Engineer: The target is a NUDIX hydrolase from Candidatus Aenigmatarchaeota archaeon.

Target sequence: MEKVMVVRREKLFGSNGERFFVGFRNIKTANLLDIIKENYLFMPRSDVEQNPEYKQIIPYILFITPNRKIFLYKRLAGSEARLQERYSIGIGGHINPIDSNACNILVAGMKRELNEEVEHDAESYKLCGFLNLEQTSVDRVHFGAVFVVKGKSVKVKEKENIEGELVDIGEARKFYNLMEDWSKVVYDALIRGEIDA

Starting binder: QELTEQERRRREVRFLFNLFEVNGNFDEDIDDLTDEEVERKFRRFVEELEEEGDLDPDEDIDFDLDDEDIERFLRLWRRR

A model of the two together, with the target as the first chain:
């Protein structure tokens, strides 16, 4: 059974919700990293995927080039029409117990997820902030740690139903209405200058 | 007998580990860095703060940091 990193909602946002937010919050204005490090647990995914008392901690990785291109990918056609043509600018995944062998578990999990999903020449990384949405049942059980990874090239590993490319950050706006909600939020933050890329 | 040298080393490593927790070179494994490499990264960080006007270049920075120094540098780093 896969175990994933979670933090109890009460610990993350406070007993009275005093740290609660919706949207993106820059790392400089939110001190949630120490809270995550002090309060995370590894739980079976099946126990938490429908339980909003827990937030699954998800590295969400923006791959950006020195000439201001961003990795944009989409799910290809599948059996459900509502999933077709959904775009994302963030590579995400779970943090697992293997990542706890490193002193910086969040960064270790981020790197492992990136290496699993893409071929890349990444040179640097930066944790830029946090992402929380509460609109859907899926939103309510996830919490994003938004990273910018800088590199010159990135290519999706051979996988069914996924296609991606580097596009100019400004040109990515053409796909905005087809982006997943997390991507819309971080794209807006990026354009507003709240993400230091 | 004073264990302050080892305790100071742990504080410096904890400080520098916290500094790198949120950014770094992608190919570096922080767990594999030598003490010398960690100190070099700290010196580079101090140089950047001086170049940006966040530190007085005439200030003598002692790498034997206490908790207040660590908090000062974390705040300066976070503003960047």
């Amino acid at each position: 059974m896969e175990k994933v990193m979670v933090v109890r909602r009460e610990k993350l946002f406070g007993s009275n919700g005093e740290r609660f937010f919706v949207g993106f919050r820059n790392i400089k204005t939110a001190n949630l990293l120490d809270i995550i490090k002090e309060n995370y647990l590894f739980m079976p995914r099946s126990d938490v995927e429908q339980n909003p008392e827990y937030k699954q901690i998800i590295p969400y990785i923006l791959f950006i080039t020195p000439n201001r291109k961003i990795f944009l990918y989409k799910r290809l056609a599948g059996s459900e029409a509502r999933l077709q043509e959904r775009y994302s600018i963030g590579i995400g995944g779970h943090i697992n117990p293997i990542d706890s062998n490193a002193c910086n578990i969040l960064v270790a999990g981020m790197k492992r997820e990136l290496n699993e999903e893409v071929e890349h020449d990444a040179e640097s990384y930066k944790l830029c902030g946090f992402l929380n949405l509460e609109q859907t049942s899926v939103d309510r059980v996830h919490f994003g740690a938004v990273f910018v990874v800088k590199g010159k090239s990135v290519k999706v590993k051979e996988k069914e139903n996924i296609e991606g490319e580097l596009v100019d950050i400004g040109e990515a706006r053409k796909f905005y209405n087809l982006m997943e909600d997390w991507s819309k939020v971080v794209y807006d933050a990026l354009i507003r200058g709240e993400i230091d890329a | 007998q004073e264990l302050t040298e080892q305790e100071r080393r742990r504080r410096e490593v904890r400080f520098l580990f916290n500094l790198f927790e949120v950014n770094g070179n992608f190919d570096e494994d922080i767990d594999d860095l030598t003490d010398e490499e960690v100190e070099r990264k700290f010196r580079r960080f101090v140089e950047e703060l001086e170049e940006e006007g966040d530190l007085d270049p005439d200030e003598d920075i002692d790498f034997d940091l206490d908790d207040e120094d660590i908090e000062r540098f974390l705040r300066l780093w976070r503003r960047r």

Analyst: Every structure and binding effect discussed here is predicted by computation, not measured.

Engineer: What does Glu39Val do in the binder's second helix?

Analyst: It scores far above the start and becomes the running best. The starting binder has no reliable placement on the target, and Val39 makes no lasting contact with it. The effect may come through the binder's own fold, but the contacts don't explain it.

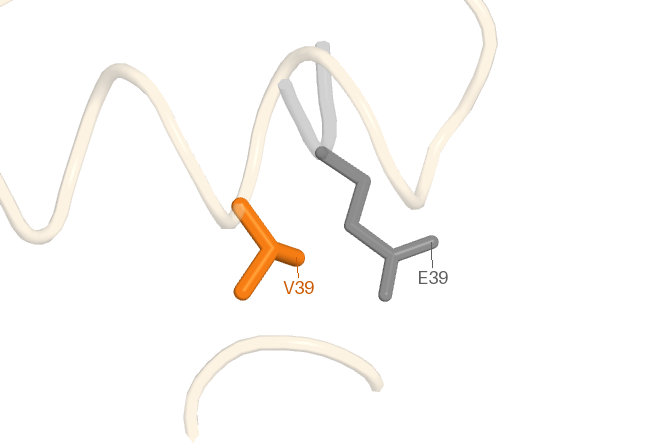
Glu39Val is shown with the old side chain gray and the new one orange; target residues, blue in other close-ups, are too distant to appear. Only one of the repeated predictions is pictured each time, with dashes for its possible hydrogen bonds; a bond that most other predictions lack is treated as absent in the text.

Engineer: With Val39 in place, what about Glu52Leu in the same helix?

Analyst: It scores about level with the running best and is not kept. Leucine removes a negative charge near target Asp196 but finds no steady partner. Binder Arg80 moves from near target Lys37 to rest against Cys103, while binder Asn18 loses its packing with Lys37. These changes may cancel.

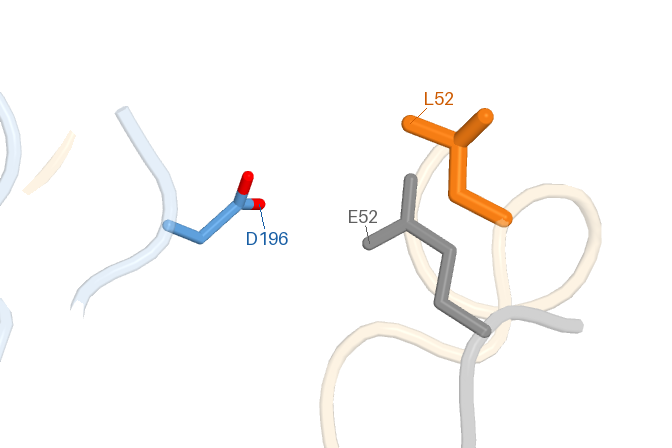
Glu52Leu is shown with target Asp196.

Engineer: And Val22Ile, in the first helix?

Analyst: The calculation disfavors it. Val22 nestles among target Leu33, Val107 and Leu127, with a backbone hydrogen bond to Leu127. Isoleucine keeps only the Leu127 contacts, suggesting that this hydrophobic patch suits valine's particular shape.

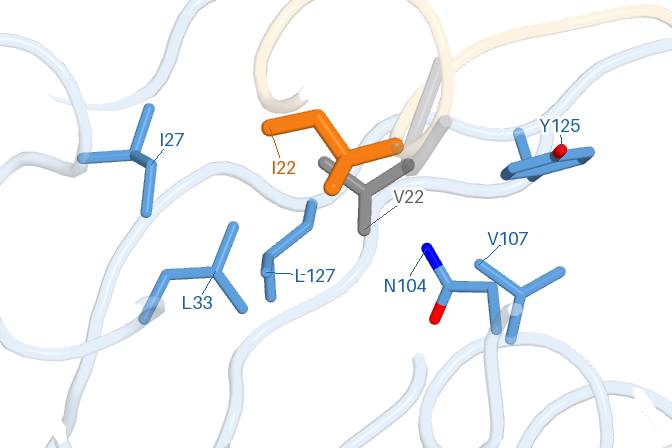
Val22Ile is shown with target residues including Leu33, Val107 and Leu127.

Engineer: How does Glu21Arg fare, one position earlier?

Analyst: It is far inferior by the score. Glu21 forms a salt bridge with target Lys37 and hydrogen-bonds to Asn104, whereas arginine has only a backbone hydrogen bond to Asn104. Binder Asn18 also loses Lys37, and binder Leu55 loses target Lys28. Reversing the charge beside Lys37 probably unsettles the surrounding interface.

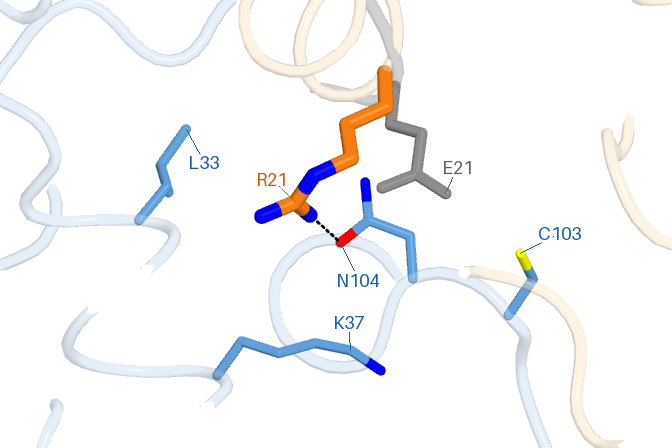
Glu21Arg is shown with target Leu33, Lys37, Cys103 and Asn104.

Engineer: What about Arg14Lys/Leu19Trp/Asn25Asp/Phe26Gln, across the first helix, the strand and the following loop?

Analyst: That design scores far below the running best and cannot be placed with confidence. Beforehand, Arg14 pairs with target Glu38, Leu19 meets target Ile27, and Asn25 only grazes the surface. Phe26 sits in a target pocket that includes Met110, Leu114, Tyr125 and Val149. Losing that ring is a plausible cause, though the edits cannot be separated.

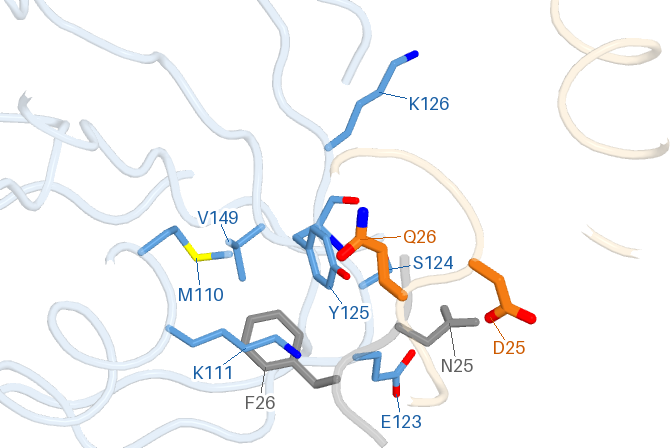
Asn25Asp/Phe26Gln is overlaid on the earlier design's pose, with target residues including Met110, Tyr125 and Val149.

Engineer: What happens with Phe15Met in the first helix?

Analyst: The calculation finds little difference, so Phe15 stays. The ring only brushes target Asn31 and Asp34. Methionine lies more closely against Asp34, with no evident benefit.

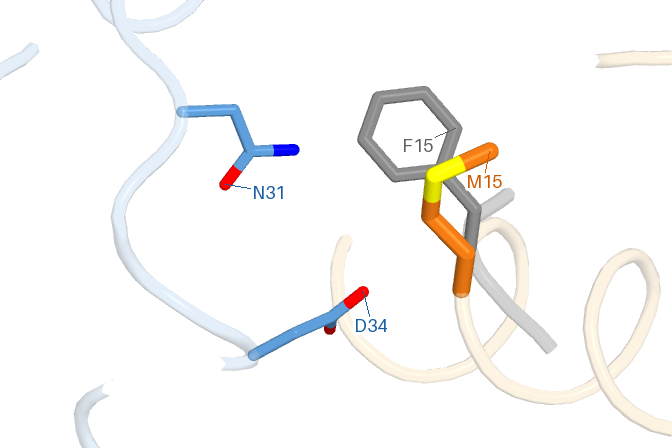
Phe15Met is shown with target Asn31 and Asp34.

Engineer: And Glu21Lys/Asp31Asn/Asp54Ala/Glu59Gln, which replaces acids in the first helix and the loops?

Analyst: It is strongly disfavored by the calculation, and no dependable binding arrangement emerges. In the running best, Asp31 rests against target Cys103, while Asp54 and Glu59 skim target Lys28 and Asn31, respectively. Lys21 puts a positive charge where glutamate pairs with target Lys37. That echoes Glu21Arg, although the other edits may contribute.

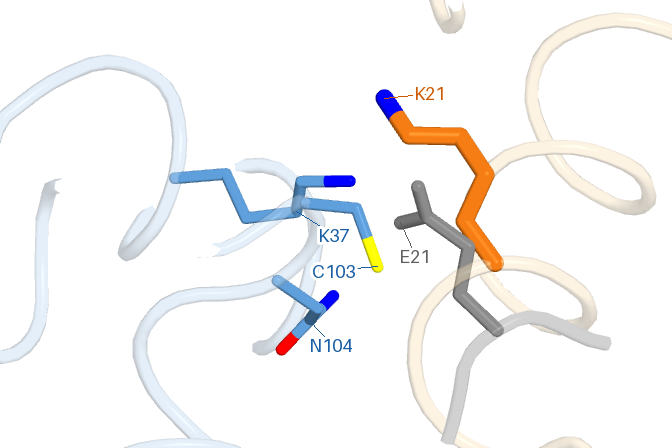
Glu21Lys is overlaid on the earlier design's pose, with target Lys37, Cys103 and Asn104.

Engineer: How about Phe15Val/Glu21Gln/Phe26Val/Arg80Met, which includes the binder's C-terminal residue?

Analyst: It scores far below the running best. Neutral Gln21 loses the salt bridge to target Lys37. Val26 keeps the backbone hydrogen bond to target Glu123 but no longer reaches the pocket's hydrophobic lining. Val15 contacts target Asp34, and Met80 removes a positive charge near Lys37 without gaining a partner. The losses at 21 and 26 look likeliest to matter, but neither is isolated.

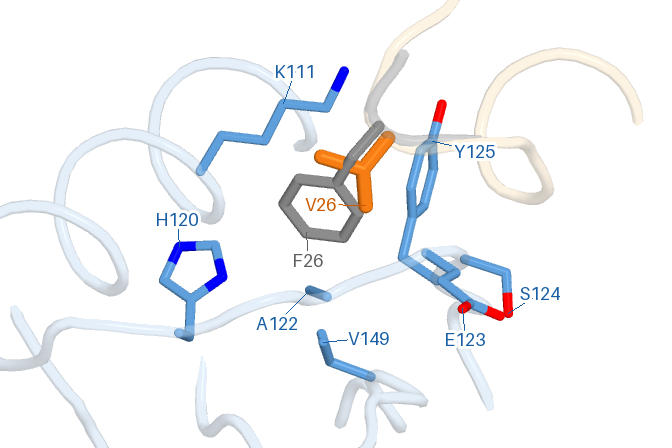
Phe26Val is shown with target residues including Glu123, Tyr125 and Val149.

Engineer: What does Leu55Phe do in the loop after the second helix?

Analyst: The calculation favors it, and it joins Val39 in the running best. Both side chains lie against target Lys28, but that lysine now also gains a salt bridge from binder Glu52 and a hydrogen bond from the backbone of binder Gly53. The broader ring may position the lysine for these partners. Binder Arg80 also leaves target Lys37 for Cys103.

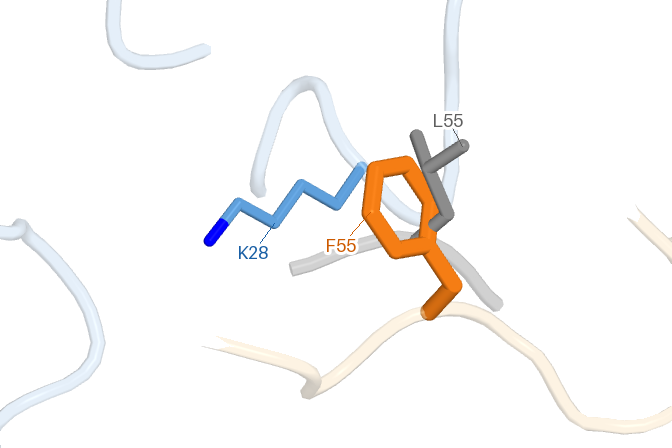
Leu55Phe is shown with target Lys28.

Engineer: From there, what about Glu21Lys/Ile30Gln/Glu52Ala/Asp54Glu, across both helices and the loops?

Analyst: By the score it is far inferior, and its placement is uncertain. It removes the acids that pair with target Lys37 and Lys28, and puts a polar residue where Ile30 meets target Cys103. Asp54, only in slight contact beforehand, is swapped for another acid. The lost salt bridges could explain much of the drop.

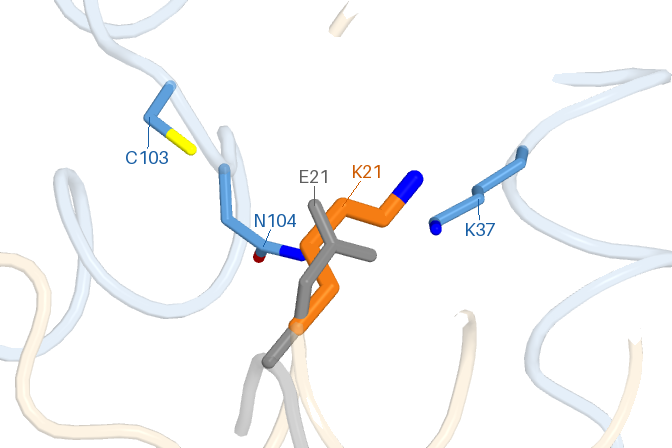
Glu21Lys is superimposed on the earlier design's pose, beside target Lys37, Cys103 and Asn104.

Engineer: And Phe26Gln/Asp31Asn/Leu49Phe/Glu52Ser, at loop and second-helix positions?

Analyst: The calculation strongly disfavors it. Gln26 holds the backbone bond to target Glu123 but loses Met110, Leu114, Tyr125 and Val149, as might be expected of a polar amide at a hydrophobic pocket. Asn31 loosens from target Cys103. Phe49 gains packing with target Lys28, while Ser52 offers that lysine a hydrogen bond in place of a salt bridge. Binder Val22 also loses target Leu33, so several losses may add up.

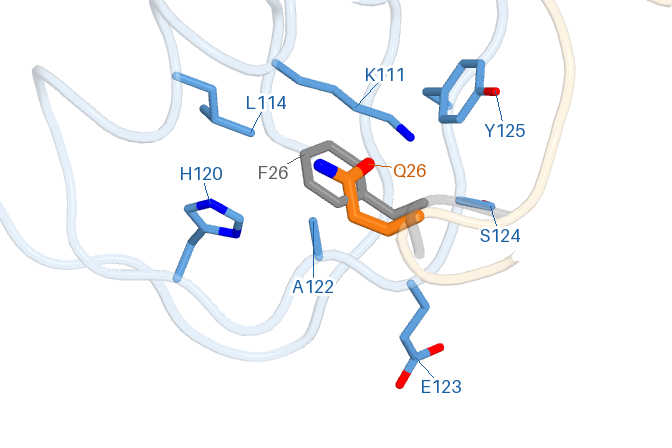
Phe26Gln is shown with target residues including Leu114, Glu123 and Tyr125.

Engineer: How does Leu19Met/Val22Ala/Phe26Tyr/Glu52Met compare?

Analyst: It scores below the running best. Met19 preserves the contact with target Ile27, but the small Ala22 loses target Leu33 and Val107. Tyr26 retains much of the pocket and hydrogen-bonds to target Asn115, though it loses Met110. Met52 gives up the salt bridge to target Lys28, and binder Gly53 loses its bond there too. Tyrosine's own effect cannot be read from this mixture.

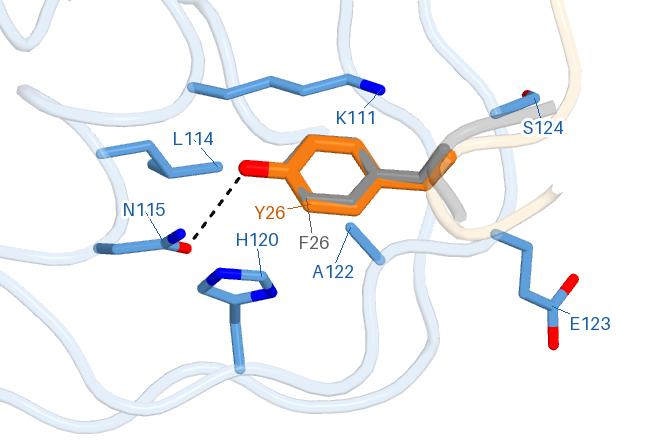
Phe26Tyr is shown with target residues including Leu114, Asn115 and His120.

Engineer: What about Gly24Lys in the binder's strand?

Analyst: It falls far below the running best by the score, with no trustworthy placement. Gly24 makes a backbone-to-backbone hydrogen bond with target Tyr125. There is probably little room for a long, charged side chain where these strands meet.

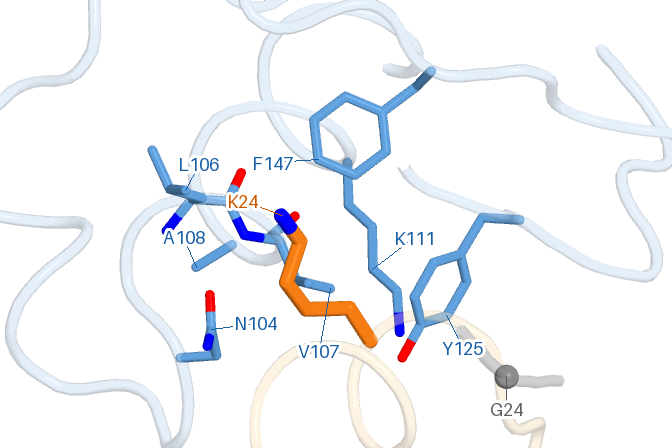
Gly24Lys is overlaid on the earlier design's pose, with target residues including Val107, Lys111 and Tyr125.

Engineer: And Glu2Pro/Glu5Arg/Gln6Ser/Glu12Gln, in the N-terminal loop and first helix?

Analyst: That design is superior by the score, and all four edits enter the running best. None of these positions steadily contacts the target, before or after. Elsewhere, binder Phe15 gains packing with target Lys28, binder Asp54 approaches the like-charged target Asp196, and binder Arg80 loses a hydrogen bond to target Cys103. These mixed shifts don't clearly explain the gain.

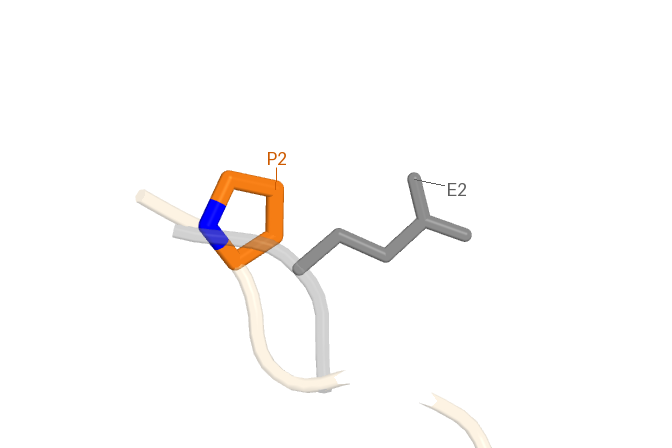
Glu2Pro is shown with the old binder overlaid on the new pose and no target residue near enough to draw.

Engineer: What does Gly53Gln do, just after the second helix?

Analyst: It is disfavored by the calculation and is not kept. The backbone of Gly53 hydrogen-bonds to target Lys28, while glutamine makes no persistent contact. Glycine may permit a loop shape that glutamine adopts less readily.

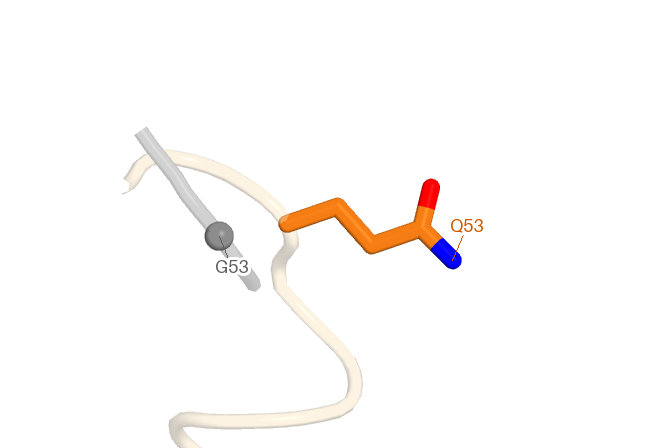
Gly53Gln is shown with no target residue near enough to draw.

Engineer: Which design is best overall?

Analyst: The one carrying Glu2Pro/Glu5Arg/Gln6Ser/Glu12Gln/Glu39Val/Leu55Phe. It scores far above the start, and its interface is predicted with confidence.

Final binder: QPLTRSERRRRQVRFLFNLFEVNGNFDEDIDDLTDEEVVRKFRRFVEELEEEGDFDPDEDIDFDLDDEDIERFLRLWRRR

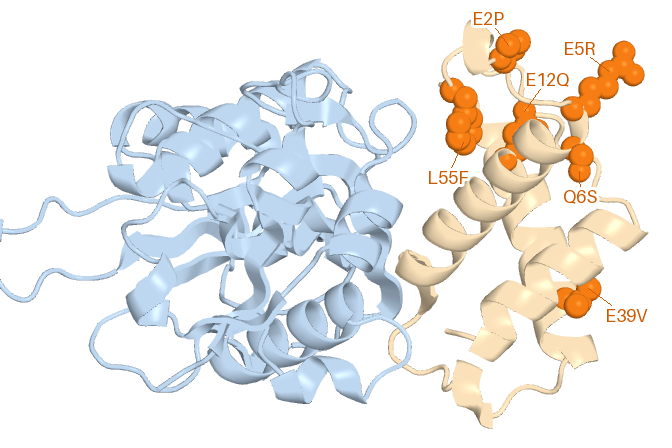
The whole final complex is shown with the target pale blue, the binder pale orange and side chains that differ from the start as orange spheres.

Engineer: What does this target want from a binder?

Analyst: The predictions favor backbone pairing from binder positions 22, 24 and 26 to target Leu127, Tyr125 and Glu123. Along that stretch, they prefer valine at 22 against target Leu33 and Val107, and glycine at 24. Phenylalanine at 26 fills the hydrophobic pocket, though the evidence for needing it comes only from combined edits.

Two target lysines organize much of the rest. Lys37 pairs with an acid at binder position 21, supported by binder Asn18. Lys28 is met by the binder's aromatic Phe55, Glu52 and the backbone of Gly53. Away from the interface, the predictions also favor Val39 and the N-terminal edits as a group.

They argue against a positive charge at binder position 21, resizing Val22, putting long side chains in place of Gly24 or Gly53, and probably small or polar aliphatic residues at 26.